Fitting a minibinder to the surface of MJ1572.1

An exposed strand edge flanked by nonpolar side chains poses a double chemical problem. A binder must supply hydrogen bonds to the backbone while covering the greasy surface on either side and accommodating the charges around it. Such was the site on MJ1572.1, an uncharacterized protein from Methanocaldococcus jannaschii.

Target sequence: MHAIEHNIIKITPIFTYIDSREIGGYSYERFNRNLFKDKAVIFIYDGNEGGFGLAEILYENAEKLLNKSLEHLKNCNCADGCPLCIYSTKCGTFNEFLDKWQAIRILEKLLS

Starting minibinder, 92 residues: GPQSYYKNDKKAKPAPEIFAEALELLKKSGVSLDSLSSKSKSGKIKIAPLKAIKALAKLASKSSKEGKEAKKLLKELRKLIKNPVMIVLDLD

Backbone model:
């Protein structure tokens, strides 16, 4: 989940022209709230005061965005992840538990 | 898991958990959560978009117990984030 969240943030400018520095995220392998208990959750948010319609674009294009995330991860020339695909200077957990190949495997199962 | 702020932010309620509380409050107040989300063709991907923030703001305008709680949650959300999206993945 964590690597997918990071990659989504990096490719969002392709759809939205929003700088990735304006976008933040959280990810959970198993969310602890009753409505979504034990589901994996990726939470994306816009940090700007004015907003950029990110929610609307993701709401309309979520499956396409996840497919583009998978394509981007597969086409990155790094071995196990790099700043172009999954590492972020804004990560509050210091890029812990980022696994490029796990992210690819999950996306392939999800989108198949 | 150890996503973003889970292990290192013991004193602050993270924005995803505040948003989930808002969704629970909306459900308790009679708002259909299906009207606030969409599913992929496979049903494996569910998205809770900005419409939940609009519904929360409408609830917050009321003088009920739910309205007071909605005002509190909306204030907390406005401090932390703009235009949130929660993407829920059913991997099972």
């Amino acid at each position: 989940m964590h690597a997918i969240e990071h990659n989504i943030i990096k490719i969002t400018p392709i759809f939205t022209y929003i700088d990735s520095r304006e976008i933040g995220g959280y990810s959970y392998e198993r969310f602890n709230r009753n409505l979504f208990k034990d589901k994996a959750v990726i939470f994306i948010y816009d940090g700007n005061e004015g907003g950029f319609g990110l929610a609307e674009i993701l709401y309309e294009n979520a499956e396409k965005l996840l497919n583009k995330s998978l394509e981007h991860l597969k086409n990155c020339n790094c071995a196990d992840g790099c700043p172009l695909c999954i590492y972020s200077t804004k990560c509050g957990t210091f890029n812990e538990f980022l696994d490029k190949w796990q992210a690819i495997r999950i996306l392939e199962k999800l989108l198949s | 898991g150890p996503q973003s702020y889970y292990k290192n932010d013991k004193k602050a309620k993270p924005a995803p958990e505040i948003f989930a509380e808002a969704l629970e409050l909306l459900k308790k107040s009679g708002v259909s959560l299906d009207s606030l989300s969409s599913k992929s063709k496979s049903g494996k991907i569910k998205i809770a978009p900005l419409k939940a923030i609009k519904a929360l703001a409408k609830l917050a305008s009321k003088s009920s117990k739910e309205g007071k709680e909605a005002k509190k949650l909306l204030k907390e959300l406005r401090k932390l984030i703009k235009n949130p999206v929660m993407i829920v993945l059913d991997l099972d």

All structures and outcomes here came from computational prediction, and none was measured in a laboratory. Each step was compared with the parent sequence, meaning the best design up to that point. Residues belong to the binder unless marked as the target's.

Step 1 made the replacements Ser38→Leu + Leu91→Met in loops. Ser38 had rested on target Tyr59, and Leu91 on target Ile106 and Leu110. Predicted binding was weaker. Leu38 stayed on the tyrosine, but Met91 lost target Leu110 and the binder shifted. Poorer nonpolar coverage may have contributed, although neither replacement was tested alone.

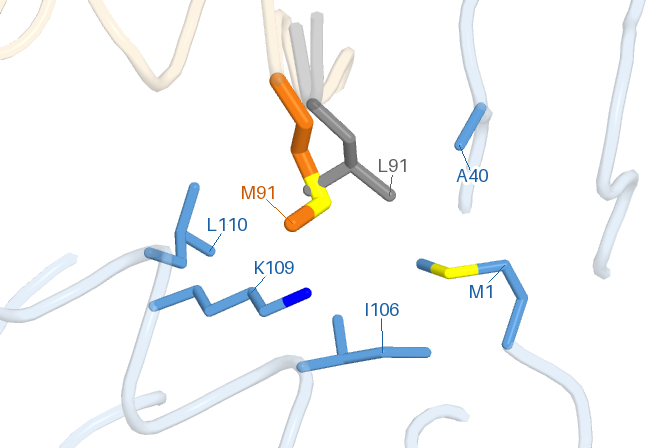
Leu91→Met near target Ile106 and Leu110, with the old side chain in gray, the new one in orange and target residues in blue. These views use one predicted model apiece and draw its polar contacts as dashes; the text counts only contacts that most of the models share.

Step 2 tried Asn8→Asp + Ile47→Val. Asn8 had no stable partner, while Ile47, in the first strand, touched target Tyr59 and Ala62. Predicted binding was about the same, and the parent sequence stayed. Both new side chains only grazed the target, and fresh contacts near the binder's N-terminus may have offset the lost packing.

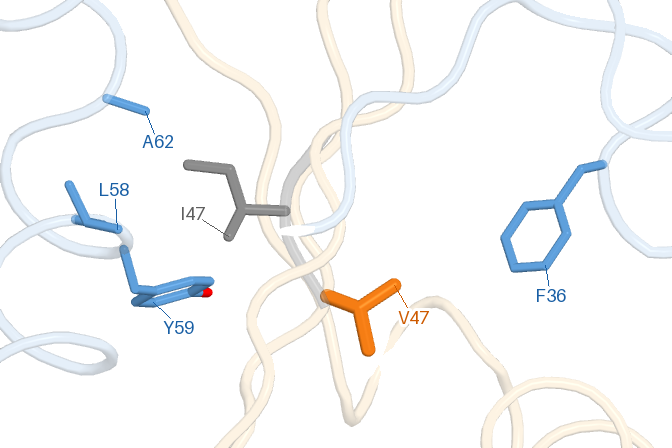
Ile47→Val beside target Leu58, Tyr59 and Ala62.

Step 3 combined Ala15→Phe + Lys51→Leu + Ile81→Val. In the helices, Ala15 had brushed target Tyr26 and Phe43, and Lys51 target Tyr59. The loop residue Ile81 lay against target Phe43 and Tyr45. The variant came out behind in the prediction. Phe15 now occupied that aromatic pair, Val81 kept only the tyrosine, and Leu51 had no lasting contact. The binder shifted, perhaps to accommodate the added ring.

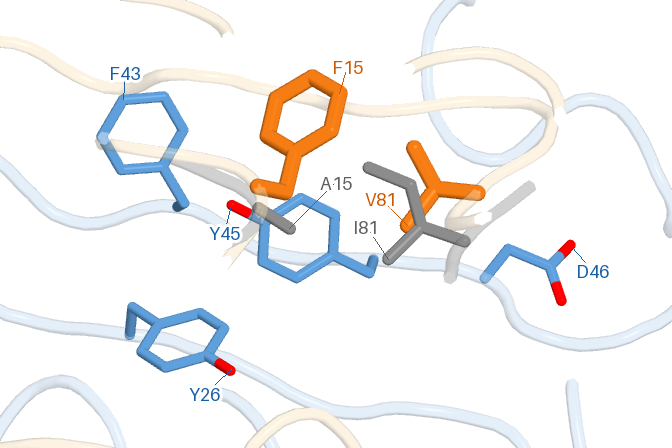
Ile81→Val and Ala15→Phe near target Tyr26, Phe43 and Tyr45.

Step 4 paired Lys13→Ala + Ile81→Val. Lys13, in the first helix, had no regular partner, and Ile81 touched target Phe43 and Tyr45. This was a better predicted binder and became the parent sequence. Val81 kept both contacts, while Ala13 settled on target Tyr26 and hydrogen-bonded to it through the backbone. Gln3, Asp9 and Ala12 also gained contacts, suggesting that the smaller side chains let this region seat more closely.

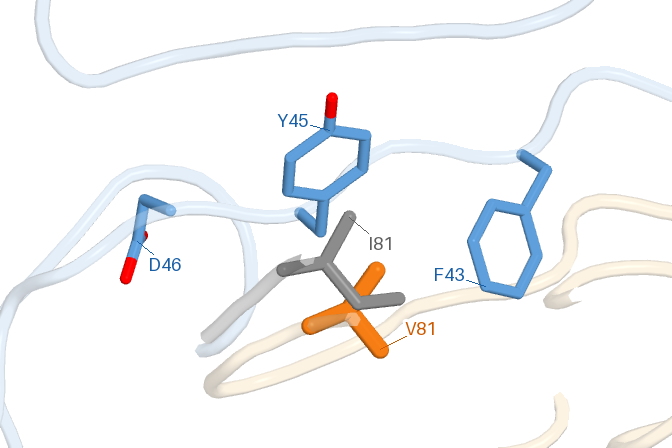
Ile81→Val beside target Phe43 and Tyr45.

Step 5 introduced Pro2→Gly + Val81→Ile + Leu89→Ile. Pro2 had touched target Tyr28, Val81 target Phe43 and Tyr45, and Leu89, in the second strand, target Met1 and Leu110. The set was predicted to diminish binding slightly. Both isoleucines preserved those contacts, but Gly2 bonded to the backbone of target Gly25 and the binder moved, losing several gains of step 4. Glycine's flexibility may have encouraged the rearrangement.

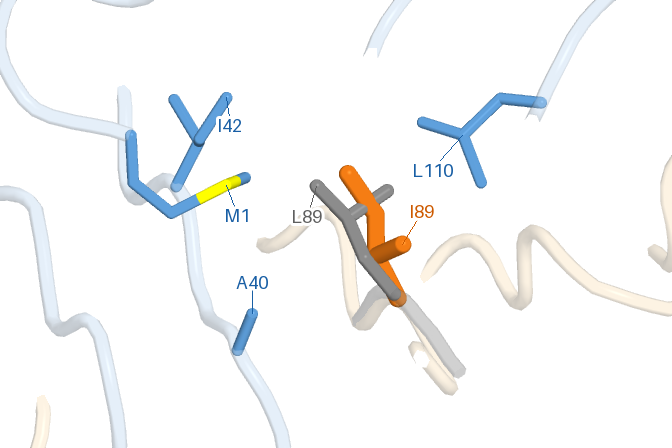
Leu89→Ile among target Met1, Ala40, Ile42 and Leu110.

Step 6 tested Lys41→Ser + Lys82→Arg + Leu89→Phe. Lys41 had grazed target Glu63, Lys82 formed a salt bridge from its loop to target Glu49, and Leu89 lay on target Met1 and Leu110. The result was a poorer predicted binder. Ser41 hydrogen-bonded to target Glu63, and Phe89 reached target Ile42 and Leu66. However, the salt bridge vanished and Ile87 lost its packing on target Ile42, losses that may have outweighed the gains.

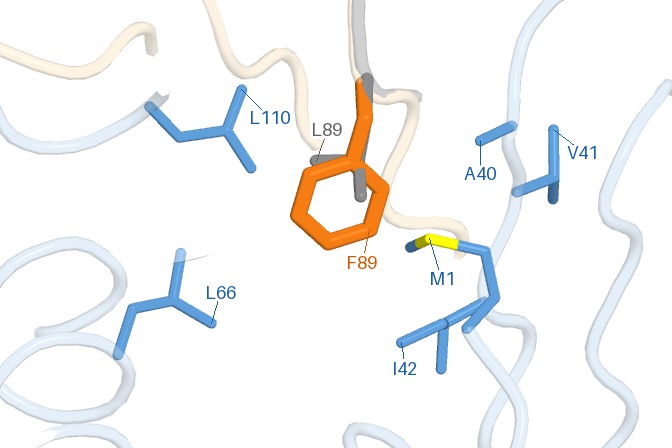
Leu89→Phe among target Met1, Ile42, Leu66 and Leu110.

Step 7 altered loops with Pro2→Gln + Ser38→Asn + Leu91→Tyr. The old residues had touched target Tyr28, Tyr59 and Leu110, respectively. The prediction hardly moved. Gln2 hydrogen-bonded to target Tyr28, Asn38 behaved like the serine, and Tyr91 spread onto target Met1, Ala40 and Ile106. Packing lost elsewhere may have cancelled the wider coverage.

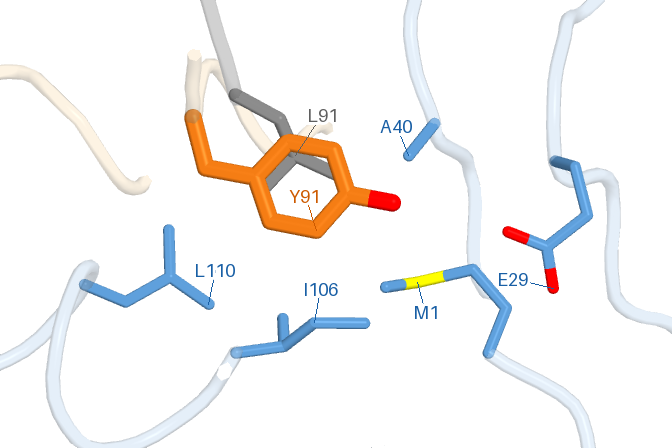
Leu91→Tyr near target Met1, Ala40, Ile106 and Leu110.

Step 8 made Gln3→Lys + Glu17→Asp + Pro49→Gly. Gln3 had paired with the backbone of target Ser27, Glu17 in the first helix met target Asn32 and Arg33, and Pro49 leaned on target Tyr59. Predicted binding was slightly stronger, and all three were carried forward. Lys3 paired with the backbone of target Tyr26 and lay against target His2 and Thr93. Asp17 and Gly49 largely withdrew from the target, so the contacts gave no clear explanation.

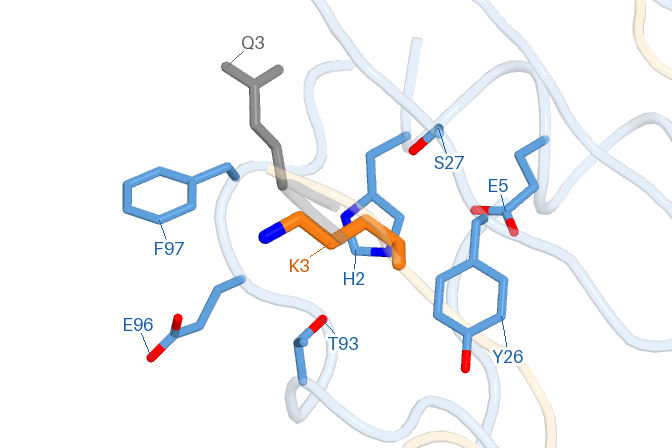
Gln3→Lys near target His2, Tyr26, Ser27 and Thr93, with the old binder overlaid on the new pose.

Step 9 applied Lys3→Gln + Asp17→Glu + Ile47→Val. Lys3 held the contacts just described, Asp17 skimmed target Phe31, Asn32 and Arg33, and Ile47 touched target Leu58 and Ala62. The variant came out slightly ahead in the prediction and became the parent sequence. Gln3 and Glu17 recovered their earlier partners, and Val47 met target Leu58 and Tyr59. Glutamate's longer reach plausibly mattered, though its share could not be separated.

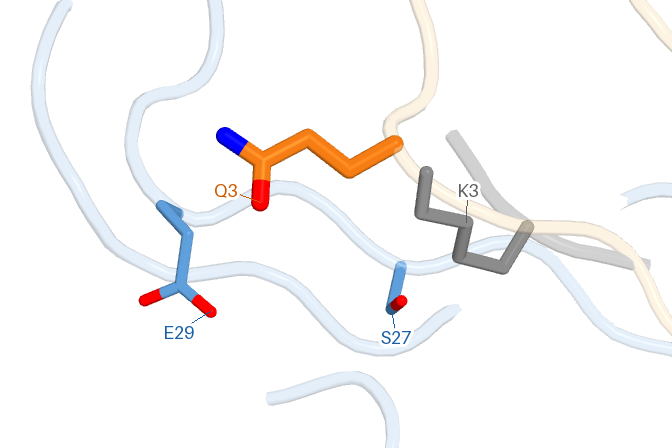
Lys3→Gln near target Ser27 and Glu29, with the old binder overlaid on the new pose.

Step 10 examined Gln3→Glu + Leu36→Phe + Val81→Leu. Gln3 had bonded to target Ser27, Leu36 grazed target Tyr59, and Val81 touched target Phe43 and Tyr45. Predicted binding was essentially unchanged. Those contacts persisted, and Glu3 added a hydrogen bond to the backbone of target Glu29, perhaps offset by repulsion between the two carboxylates.

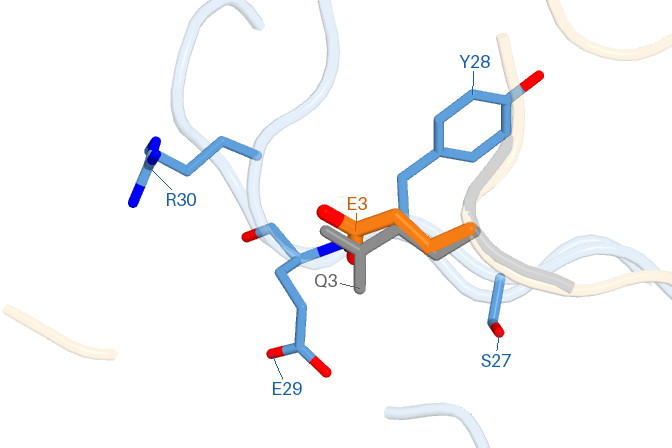
Gln3→Glu beside target Ser27, Tyr28 and Glu29.

Step 11 joined Ser38→Lys + Leu50→Tyr. Ser38 had hydrogen-bonded to the backbone of target Tyr59, while Leu50, in the second helix, scarcely reached target Glu56. The pair was expected neither to help nor to hurt. Lys38 traded that bond for a salt bridge to target Glu60, and Tyr50 met target Tyr59 and Glu60. Surface polar pairs compete with water, which may have limited their value.

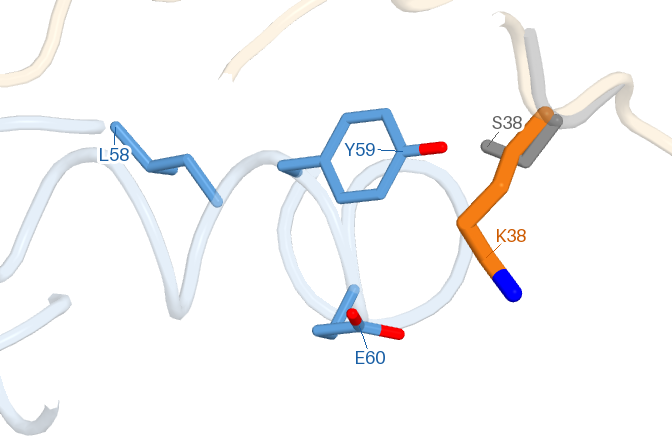
Ser38→Lys beside target Tyr59 and Glu60.

Step 12 tried Leu50→Tyr + Asp92→Asn, whose old residues lightly touched target Glu56 and Lys109, respectively. The variant drew level with the parent sequence in the prediction. Tyr50 lay against target Glu56 and Tyr59, but the terminal Asn92 had no stable partner and Lys82 lost its salt bridge, possibly an even trade.

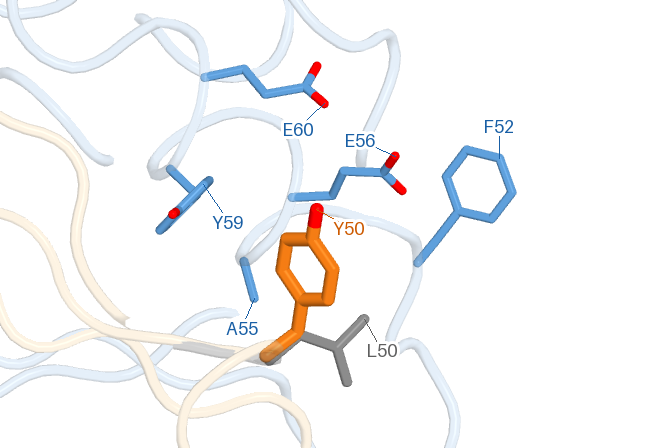
Leu50→Tyr near target Glu56, Tyr59 and Glu60.

Step 13 comprised Lys27→Glu + Lys82→Arg + Leu89→Phe. Lys27 had brushed target Leu35, Lys82 paired with target Glu49, and Leu89 touched target Met1, Ala40 and Leu110. No real change in binding was predicted. Glu27 remained peripheral, Phe89 added target Val41 and Ile42, and Arg82 lacked the salt bridge. As in step 6, broader packing accompanied by this loss brought no advantage.

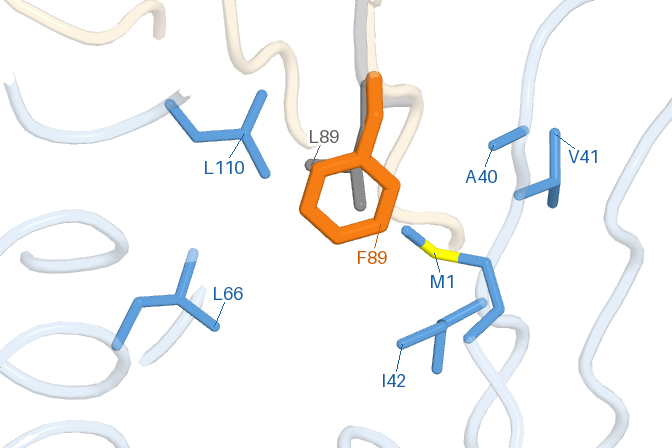
Leu89→Phe among target Met1, Ala40, Val41, Ile42 and Leu110.

Step 14 introduced Asp9→Trp + Ser38→Trp + Met86→Val. Asp9 had hydrogen-bonded to target Tyr26 and Tyr45, and Ser38 to target Tyr59. Met86 extended from the second strand to target Phe31, Phe36, Val41 and Phe43. Together the replacements were expected to hurt slightly. Both tryptophans spread over more of the target, but Val86 lost target Phe31 and Val41. The short, branched valine probably filled this nonpolar cluster less well than flexible methionine.

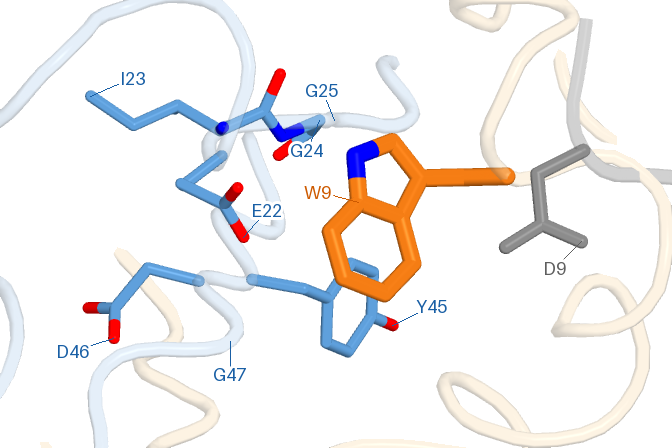
Asp9→Trp near target Ile23, Gly24, Tyr45 and Asp46.

Step 15 paired Glu21→Asp + Leu50→Tyr. Glu21, in the first helix, had formed a salt bridge with target Arg33, and Leu50 grazed target Glu56. The pair was predicted to boost binding slightly and entered the parent sequence. Asp21 kept the bridge, Glu17 formed another to the same arginine, and Tyr50 covered target Glu56 and Tyr59. Since earlier variants with Tyr50 were neutral, the rearrangement around the arginine may have contributed.

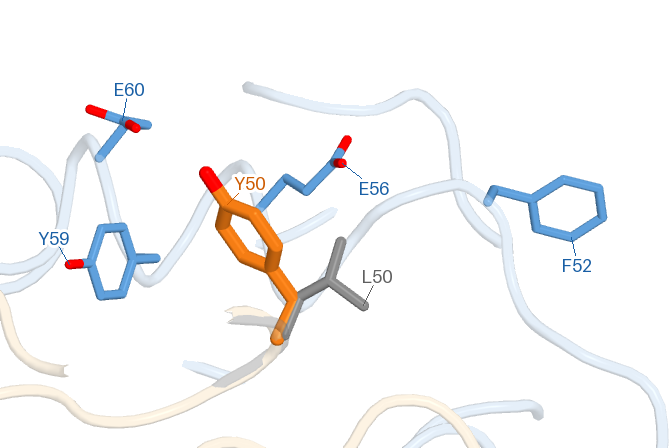
Leu50→Tyr beside target Glu56 and Tyr59.

Step 16 tested Ser4→Tyr + Ala20→Trp. Ser4 had touched target Tyr26, and Ala20 faced target Phe31, Arg33 and Phe36 from the first helix. Weaker binding was predicted. Trp20 added target Leu35, and Tyr4 moved to target His2, Thr93 and Phe97, while Tyr5 lost its backbone pairing with target Gly25. Either large ring could have disturbed a fit suited to small residues.

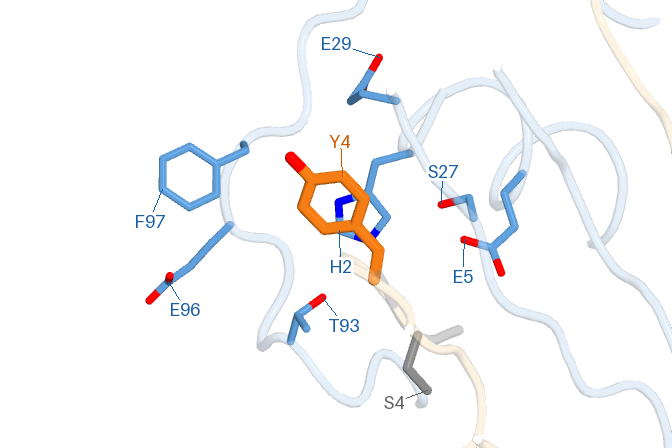
Ser4→Tyr near target His2, Ser27, Thr93 and Phe97.

Step 17 made Pro2→Met + Ser37→Met + Lys51→Ile. Pro2 had rested on target Tyr26 and Tyr28, while Lys51 and, more faintly, Ser37 touched target Tyr59. Predicted binding stayed about the same, and the parent sequence was retained. Met2 left the surface, Met37 reached target Phe36, and Ile51 kept the tyrosine contact, so gains and losses apparently balanced.

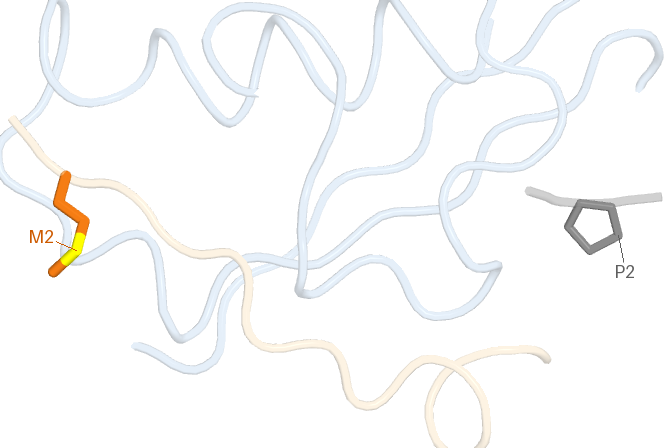
Pro2→Met with the old binder overlaid on the new pose and no target residue near enough to draw.

The best design was that of step 15, differing from the start by Lys13→Ala + Glu21→Asp + Ile47→Val + Pro49→Gly + Leu50→Tyr + Ile81→Val. It was a far better predicted binder than the starting sequence, although confidence in its modelled interface was moderate.

Final sequence: GPQSYYKNDKKAAPAPEIFADALELLKKSGVSLDSLSSKSKSGKIKVAGYKAIKALAKLASKSSKEGKEAKKLLKELRKLVKNPVMIVLDLD

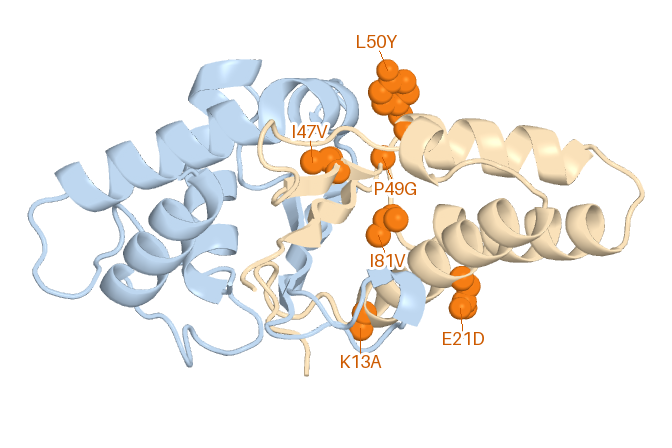
The final complex, with the target in pale blue, the binder in pale orange and side chains that differ from the start as orange spheres.

The predictions favored a binder whose backbone at positions 82, 85, 87 and 89 paired with target Asp46, Ile44, Ile42 and Ala40. Nonpolar side chains covered both flanks. Pro16, Phe19, Ala20, Leu23 and Met86 met the cluster of target Phe31, Phe36 and Phe43, while Ile45, Leu89 and Leu91 gathered around target Leu110. The preferred combination also placed a small Ala13 on target Tyr26, a compact Val81 on target Tyr45, and Val47 and Tyr50 on target Tyr59. Acidic side chains answered target Arg33 and Lys39.

The predictions disfavored combinations that put large rings at positions 15 or 20, shortened Met86, or exchanged Leu91 for methionine, though none of these replacements was tested alone. Extra bulk or charge in the loops seldom paid. This target appeared to reward a closely seated helix and a paired strand more than larger side chains that merely touched more surface.